The target is a DUF4258 domain-containing protein from Turneriella parva, and the sequence used here may be just one domain of it. Its site combines a charged helical surface, a set of largely hydrophobic strands and the loops around them. The binder is a nanobody, with three binding loops, CDR1 to CDR3.

Target sequence: MDEKRFEFSGHAIRRMFEREISVNDVKQAVKANEVIAAYPDDKPLPSRLLFHRGKTGVTHVIAAFDAEHNSEIIISVYRPDPLLWDETLRQRK

Starting nanobody: QVQLQESGGGLVQPGGSLRLSCAASGSSSHFHEMGWYRQPPGKQREWVATIDRPGEIDYADSVKGRFAISRDNAKNTVYLQMNDLKPEDTAVYYCNAIGMFSDSWGQGTQVTVSS

This is the structural model for those sequences.
């Protein structure tokens, strides 16, 4: 089985510390690959917003897949604010 | 090349309001997060507010309830509405924009709150 690589930007790492999001939370979000928004025109690579509900809560991850290197570039992570997102935490109010 | 230009700063009385704007040139589809930071006189730059691409918003405790961040993706512009201004809000306010591989900053706009 090929193991997918993960590349975390410095910004993503900072957000993970600030919002108490683990590397495992991010990897589970990517594995589940529940896309709630797509950004196909992003440069240099298309990106997408992922949703994942884990033991520690819901995590949103913005990632870009680099098919040439079989890697996921993690751009940003956050815990969705229930005041700004609907009850499913998948759609903006 | 990404360039950020802040505007809307100035001198205002305590309790007053200002609206800051920051226009980004280069590309609107490249910014996953935009935000505002400030540097009070003689202090380190501190975070004020951020808004990301899906619209998630976060504020520093000191401004929560008084400041409102928003963005206009079509104009590639972020705004900071500052209400109920206090002397401690006096600072140079900086715009910040984060792309996939970039972390861009504006030159700053002075906000002075003085009676």
């Amino acid at each position: 089985m090929d193991e997918k690589r993960f590349e975390f930007s410095g910004h993503a790492i900072r957000r993970m510390f600030e919002r108490e999001i683990s590397v495992n939370d991010v990897k589970q979000a990517v594995k589940a690959n529940e896309v709630i928004a797509a950004y196909p025109d992003d440069k240099p690579l298309p990106s997408r917003l992922l949703f994942h509900r884990g033991k520690t809560g819901v995590t949103h991850v913005i990632a870009a897949f680099d098919a040439e290197h079989n890697s996921e570039i993690i751009i940003s992570v956050y815990r969705p604010d229930p005041l700004l997102w609907d009850e499913t935490l998948r759609q903006r109010k | 090349q990404v360039q950020l230009q802040e505007s809307g700063g100035g001198l205002v009385q305590p309790g007053g309001s200002l609206r800051l704007s920051c226009a980004a040139s280069g590309s609107s589809s490249h910014f996953h997060e935009m935000g505002w930071y400030r540097q009070p006189p003689g202090k380190q730059r501190e975070w004020v507010a951020t808004i990301d691409r899906p619209g998630e918003i976060d504020y520093a405790d000191s401004v929560k309830g008084r400041f409102a961040i928003s963005r206009d993706n079509a104009k590639n512009t972020v705004y900071l509405q500052m209400n109920d201004l206090k002397p401690e809000d006096t600072a140079v306010y900086y715009c910040n924009a984060i792309g996939m591989f970039s972390d861009s900053w504006g030159q700053g706009t002075q906000v002075t709150v003085s009676s």

Residues are numbered sequentially along each chain, not by an antibody scheme. The structures are predictions, and every change in binding is a computer model's assessment of them, not a measurement. Each round mutates the reference, meaning the best nanobody so far.

## Round 1

His32 to Asn, in CDR1, leaves predicted affinity about the same. Histidine hydrogen-bonds to the target's Asp42 and packs against its Ile75. The smaller asparagine keeps only the packing, which suggests that this hydrogen bond contributes little here. The starting design remains the reference.

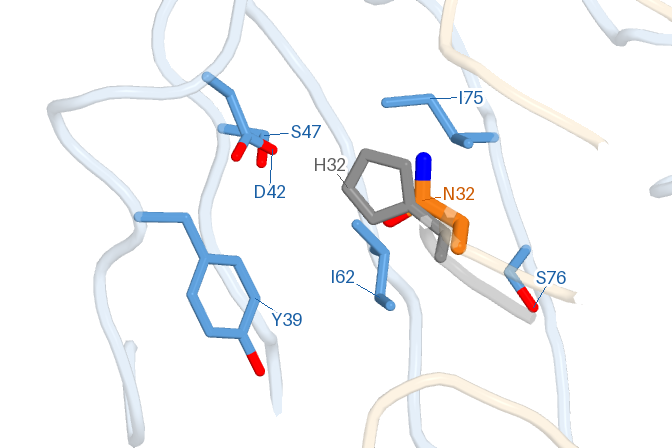
His32 to Asn near the target's Asp42 and Ile75, with the old side chain gray, the new one orange and target residues blue. Each close-up shows one of several predicted models, with close polar atoms joined by dashes; the text counts only contacts that most of the models share.

## Round 2

With Gly55 to Glu in CDR2 and Met100 to Ala in CDR3, the nanobody is predicted to bind worse. Gly55 only grazes the target, whereas Met100 lies against the target's Pro44, Leu45, Ala64 and Ile75. Alanine would plausibly leave that hydrophobic patch uncovered, but the mutant cannot be placed reliably and either mutation could be responsible. Both are dropped.

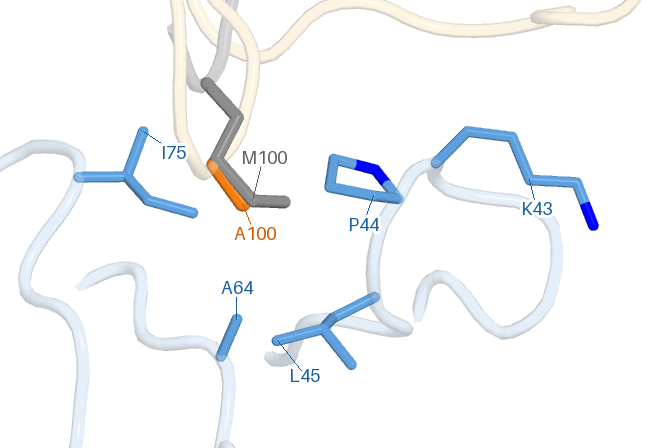
Met100 to Ala beside the target's Pro44, Leu45, Ala64 and Ile75.

## Round 3

His30 to Arg plus His32 to Asn, both in CDR1, makes no clear difference in silico. Position 30 goes from no stable contact to brushing the target's Asp42, without forming a salt bridge. Asn32 again gives up the hydrogen bond to Asp42, while the binder's Phe101 picks up the target's Leu45. Neither mutation is kept.

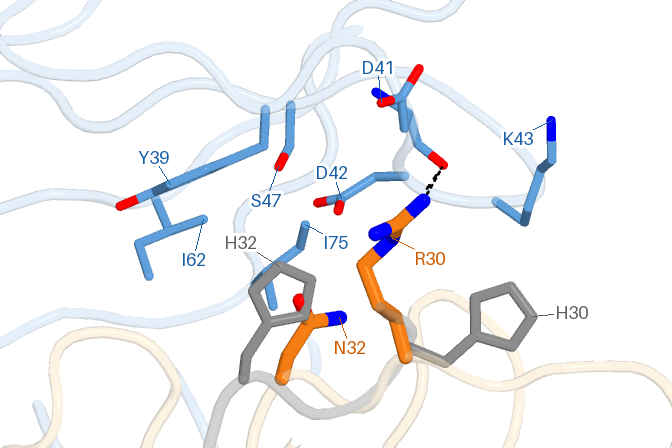
His30 to Arg and His32 to Asn around the target's Asp41, Asp42 and Ile75.

## Round 4

Predicted affinity decreases with Ile98 to Leu and Met100 to Phe, both in CDR3. In the reference, Ile98 rests on the target's His11 and Met100 covers the hydrophobic patch. Both replacements are nonpolar too, so shape may be the difficulty, but with no dependable pose that remains a guess. The pair is discarded.

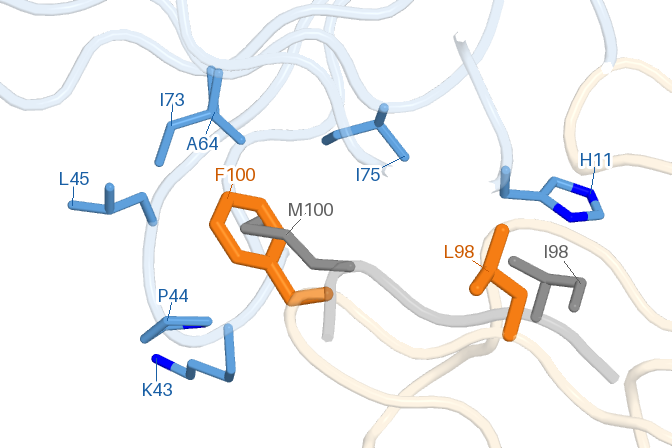
Ile98 to Leu and Met100 to Phe with the target's His11, Pro44, Leu45 and Ile75.

## Round 5

Asp52 to Ser with Gly55 to Arg, in CDR2, is predicted to bind about as well as the reference, which stays. The original residues make only glancing contact, Asp52 with the target's Tyr78 and Gly55 with its Leu84 and Arg92, so there may be little to lose. The new contacts are uncertain.

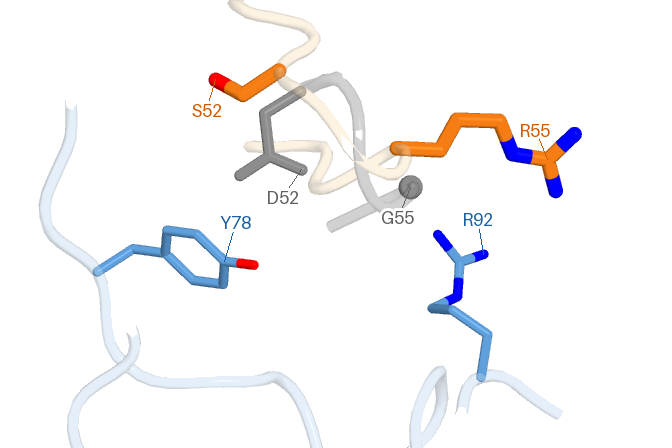
Asp52 to Ser and Gly55 to Arg near the target's Tyr78 and Arg92.

## Round 6

Gly99 to Lys, in CDR3, has no appreciable effect on predicted affinity and is not adopted. The glycine has no consistent partner on the target, and the mutant's pose is too uncertain to say whether the long, positive side chain finds one.

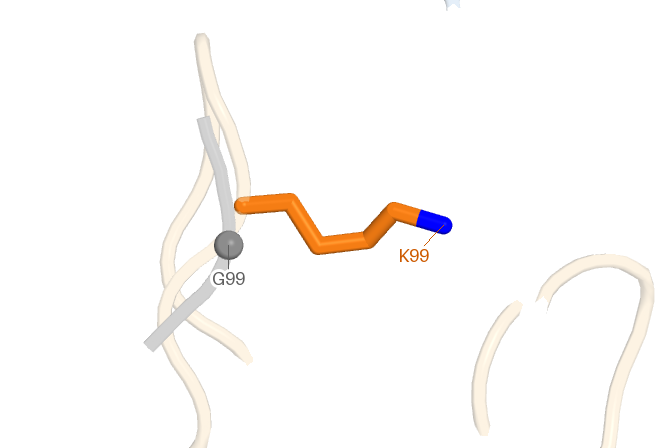
Gly99 to Lys, with no target residue near enough to be drawn.

## Round 7

For Arg53 to Lys, in CDR2, predicted binding holds level. Lysine reproduces what arginine does, packing against the target's Tyr39 and forming a salt bridge with its Asp42. A positive charge on a long aliphatic stem seems sufficient here. The reference keeps its arginine.

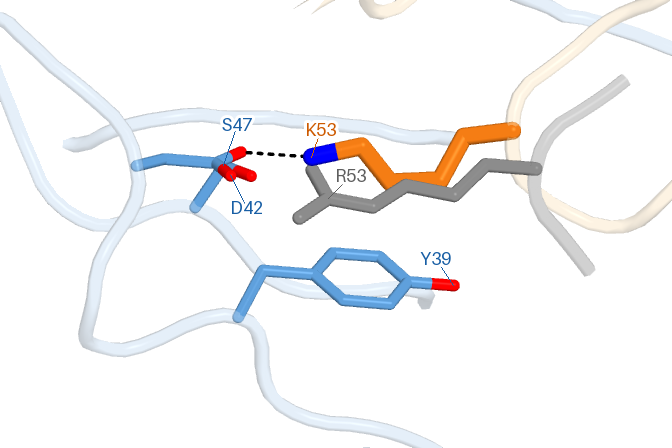
Arg53 to Lys beside the target's Tyr39 and Asp42.

## Round 8

Gly55 to Ile and Asp58 to Gln, in CDR2, together perform like the reference in silico. Isoleucine, for all its bulk, still only skims the target's Leu84 and Arg92. Neutral glutamine loses the salt bridge to the target's Arg19, while the binder's His30 settles against the target's Asp42. The bridge may be dispensable, or its loss offset. Neither mutation carries forward.

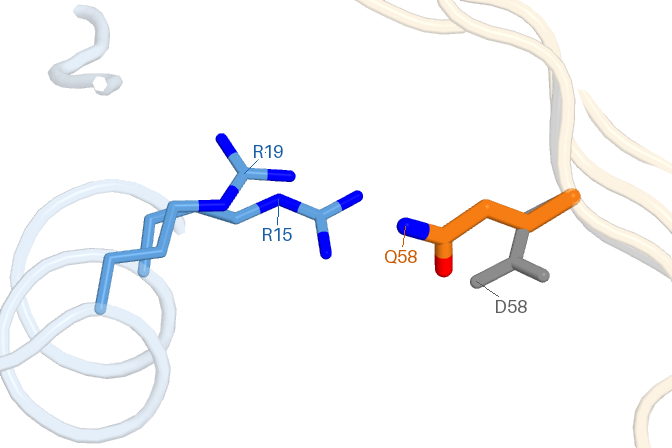
Asp58 to Gln near the target's Arg15 and Arg19, with the old binder laid onto the new pose.

## Round 9

Glu33 to Tyr in CDR1, with Gly55 to Ala, leaves predicted affinity essentially unchanged. Glu33 packs on and hydrogen-bonds to the target's His11 and pairs with its Arg15, so removing the charge might be expected to cost something. The mutant has no trustworthy pose to explain why it does not. The reference stands.

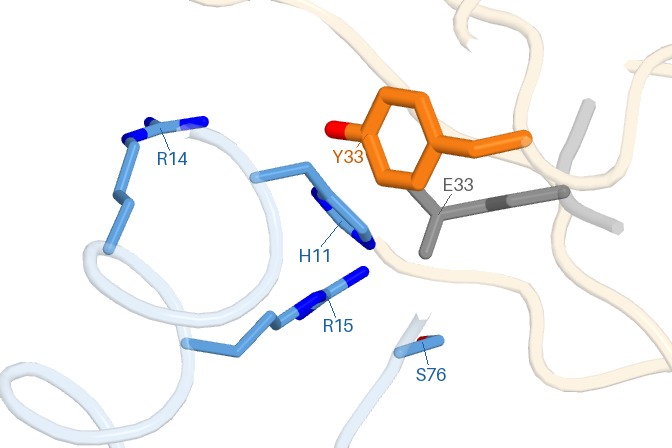
Glu33 to Tyr among the target's His11, Arg15 and Ser76.

## Round 10

His30 to Arg, now alone, is predicted to bind neither better nor worse, and is set aside. His30 has no lasting contact with the target. An arginine could in principle reach the acidic loop nearby, but the uncertain pose gives no evidence that it does.

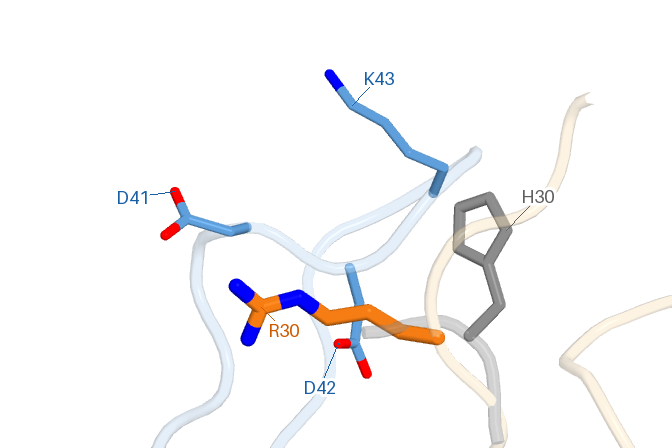
His30 to Arg near the target's Asp41, Asp42 and Lys43.

## Round 11

Ser29 to Asp in CDR1 and Phe101 to Leu in CDR3 bring no real shift in predicted affinity. Position 29 loses its faint contact with the target's Asp41 and Asp42, perhaps through charge repulsion. Leucine keeps the phenylalanine's contact with the target's Pro44 but not with Ile73, and the binder's His30 gains a hydrogen bond to the target's Asp42. The reference is unchanged.

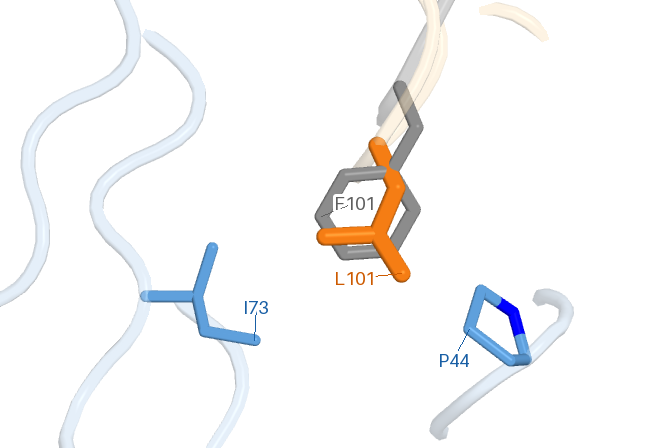
Phe101 to Leu beside the target's Pro44 and Ile73.

## Round 12

Phe101 to Leu by itself also matches the reference in silico and is not retained. The leucine cannot be positioned with confidence this time, but the result suggests that the aromatic ring lying against the target's Pro44 and Ile73 is not essential.

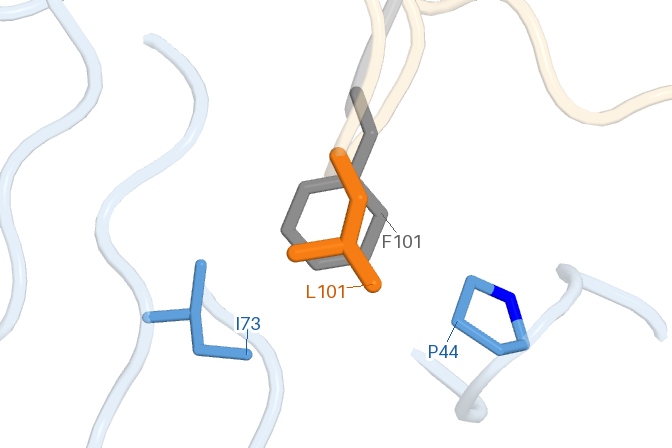
Phe101 to Leu as a single mutation, with the target's Pro44 and Ile73.

## Round 13

With Asp52 to Tyr, in CDR2, predicted affinity is far higher. The short aspartate hardly reaches the target's Tyr78, whereas tyrosine packs against it and hydrogen-bonds to the target's Arg15 and Arg19. The ring probably fills unused space while carrying a polar group to the helix.

Nearby, the binder's Glu33 gains packing and a hydrogen bond with the target's Ser76, and the binder's Pro54 loses its contacts with the target's Tyr78 and Arg92. This mutant becomes the reference.

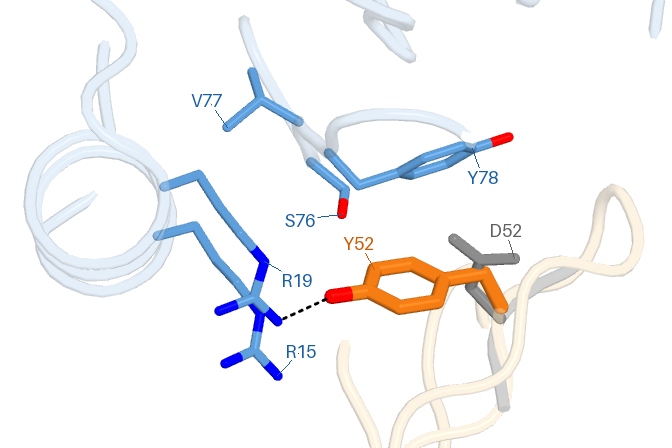
Asp52 to Tyr among the target's Arg15, Arg19 and Tyr78.

## Round 14

Gly55 to Arg combined with Phe101 to Ile is predicted to bind much more weakly. Position 55 keeps the backbone hydrogen bond it now makes to the target's Arg92, and Ile101 holds the target's Pro44 but loses Ile73. Elsewhere, the binder's Tyr52 loses its hydrogen bond to the target's Arg15, and Pro54 trades the target's Ile62 for Tyr78. A disturbed CDR2 may explain the loss, though the two mutations cannot be separated. Both are rejected.

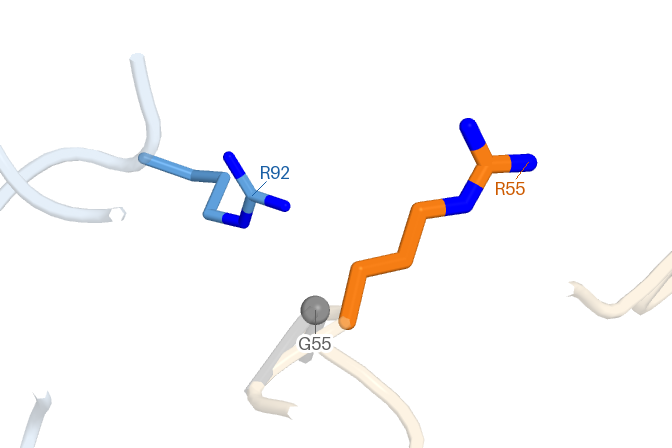
Gly55 to Arg next to the target's Arg92.

## Round 15

Gly99 to Lys with Phe101 to Leu outperforms the reference in silico and replaces it. Where glycine only grazes the target's Ile75, lysine packs against the target's Lys43, presumably through its aliphatic stem. Leu101 leaves the target's Pro44 for Glu7 and Ser9, keeping Ile73.

The binder's His32, framework Trp47 and Tyr52 gain contacts with the target's Ser47, Arg15 and Ser76 respectively, although Glu33 loses its salt bridge to Arg15 and its packing on His11. Each mutation was neutral alone in the starting design, so the gain may depend on their pairing, on Tyr52, or on both.

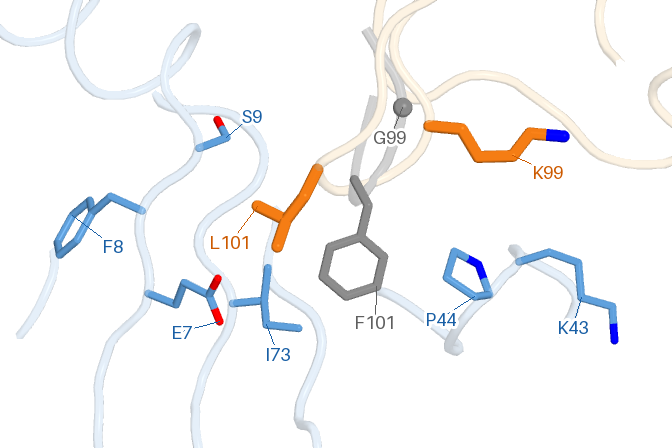
Gly99 to Lys and Phe101 to Leu with the target's Glu7, Ser9, Lys43 and Ile73.

## Round 16

Predicted affinity decreases sharply with His30 to Asn and Pro54 to Leu, and neither is kept. Position 30 stays at the fringe of the target's Asp42. Pro54, in CDR2, nestles against the target's Leu49, Ile62 and Trp85, and leucine loses that packing, making only a backbone hydrogen bond to the target's Arg92. The binder's Ser29 and Lys99 also let go of the target's Lys43. Losing the compact, loop-stiffening proline is the likelier cause, though it is not tested alone.

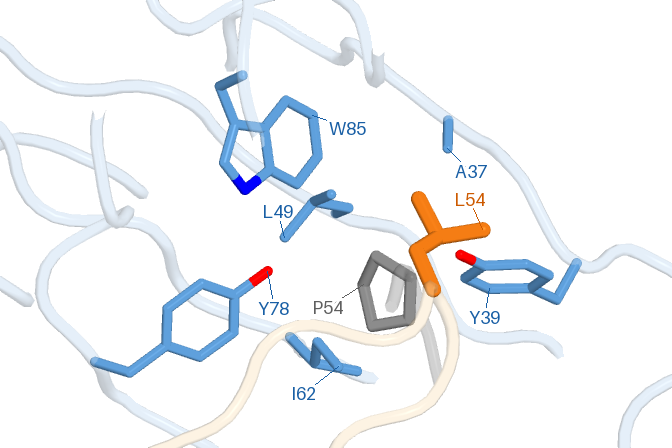
Pro54 to Leu beside the target's Leu49, Ile62 and Trp85.

## Round 17

Met100 to Phe is predicted to bind about as tightly as the reference, so methionine stays. Both side chains cover the target's Pro44, Leu45, Ile73 and Ile75, although the binder's Lys99 slips off the target's Lys43 in the mutant. In this background the patch appears to accept either large hydrophobic residue.

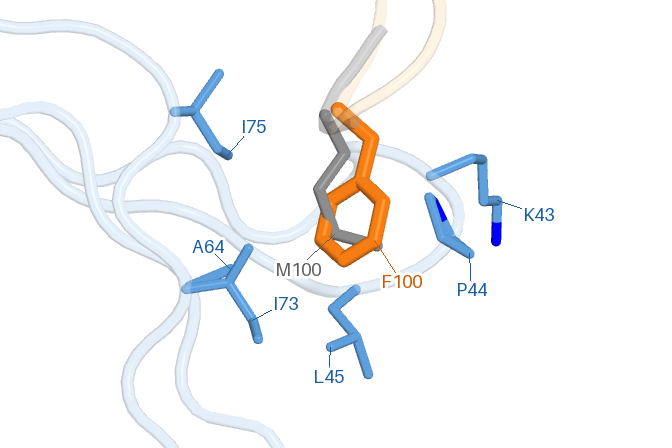
Met100 to Phe against the target's Pro44, Leu45, Ile73 and Ile75.

## Round 18

Asp58 to Gln with Asn96 to Trp, in CDR3, leaves predicted affinity where it was. Gln58 swaps the salt bridge for hydrogen bonds to the target's Arg19 and Arg79 backbone, and Trp96 reaches the target's His11, which asparagine did not steadily touch. However, the binder's Tyr52 and Tyr59 lose hydrogen bonds to the target's Arg15 and Arg19. Gains and losses may cancel, and the reference stays.

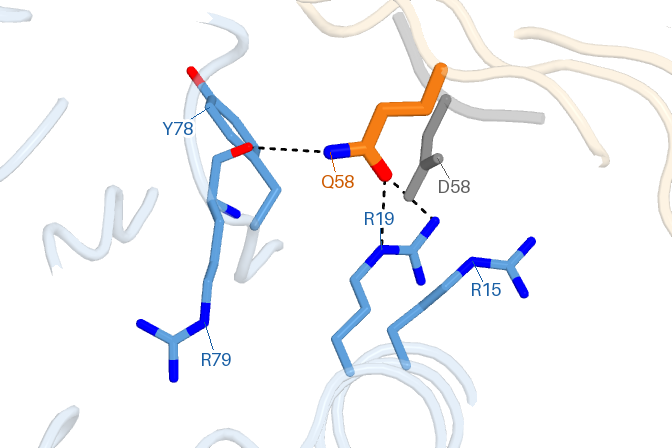
Asp58 to Gln near the target's Arg15, Arg19 and Arg79.

## Round 19

With Glu56 to Gln in CDR2 and Ile98 to Leu in CDR3, the nanobody is predicted to bind more tightly, and both are kept. Gln56 preserves the packing on the target's Tyr78 and Pro80 and the hydrogen bonds to its Trp85 and Asp81 backbone, and adds one to the Arg79 backbone. An amide can donate where a carboxylate cannot, and it removes a negative charge that lay close to Asp81 in the starting design.

Leu98 keeps the target's His11 and also reaches Ile75, while the binder's Glu33 and Asp103 gain contacts with His11. Either mutation could account for the gain. Leu98 was also part of the weaker pair in round 4, so its effect may depend on context.

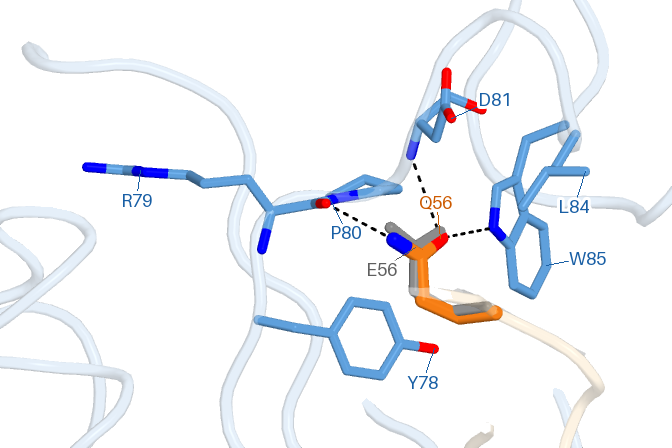
Glu56 to Gln among the target's Tyr78, Arg79, Pro80, Asp81 and Trp85.

## The final design

The round 19 nanobody is the best overall, carrying Tyr52, Gln56, Leu98, Lys99 and Leu101. It is predicted to bind far better than the start, with a confidently modelled interface.

Final sequence: QVQLQESGGGLVQPGGSLRLSCAASGSSSHFHEMGWYRQPPGKQREWVATIYRPGQIDYADSVKGRFAISRDNAKNTVYLQMNDLKPEDTAVYYCNALKMLSDSWGQGTQVTVSS

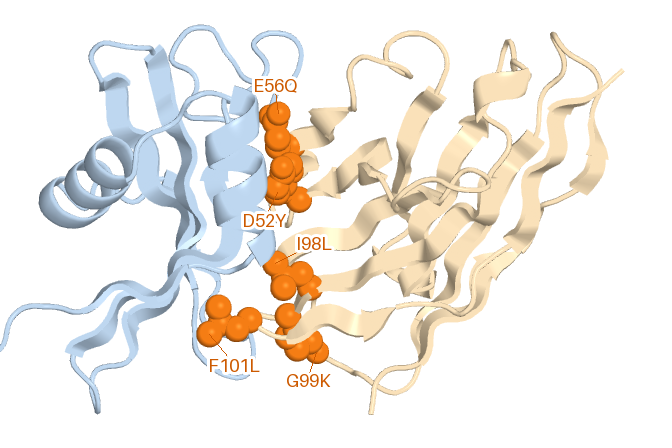
The final complex, with the target pale blue, the binder pale orange and the side chains that differ from the start as orange spheres.

The predictions favor, most clearly, a tyrosine at binder position 52, packing on the target's Tyr78 and hydrogen-bonding to its Arg15. Around it in CDR2, they support a positive residue at 53 for the target's Asp42, proline at 54 against its Leu49, Ile62 and Trp85, and probably a neutral amide at 56. Position 58 accepts an acid or an amide facing the target's Arg19.

In CDR3, they favor a large hydrophobic residue at 100 over the target's Pro44, Leu45, Ile73 and Ile75, flanked by Leu98, Lys99 and Leu101, whose individual shares are unresolved. In CDR1, His32 and Glu33 supply polar contacts, but replacing them in the starting design changes little.

The changes to avoid, each seen only in a pair, are shrinking Met100 to alanine, replacing Pro54 with leucine, and combining Arg55 with Ile101. Added bulk or charge at binder positions 30 and 55 shows no predicted benefit.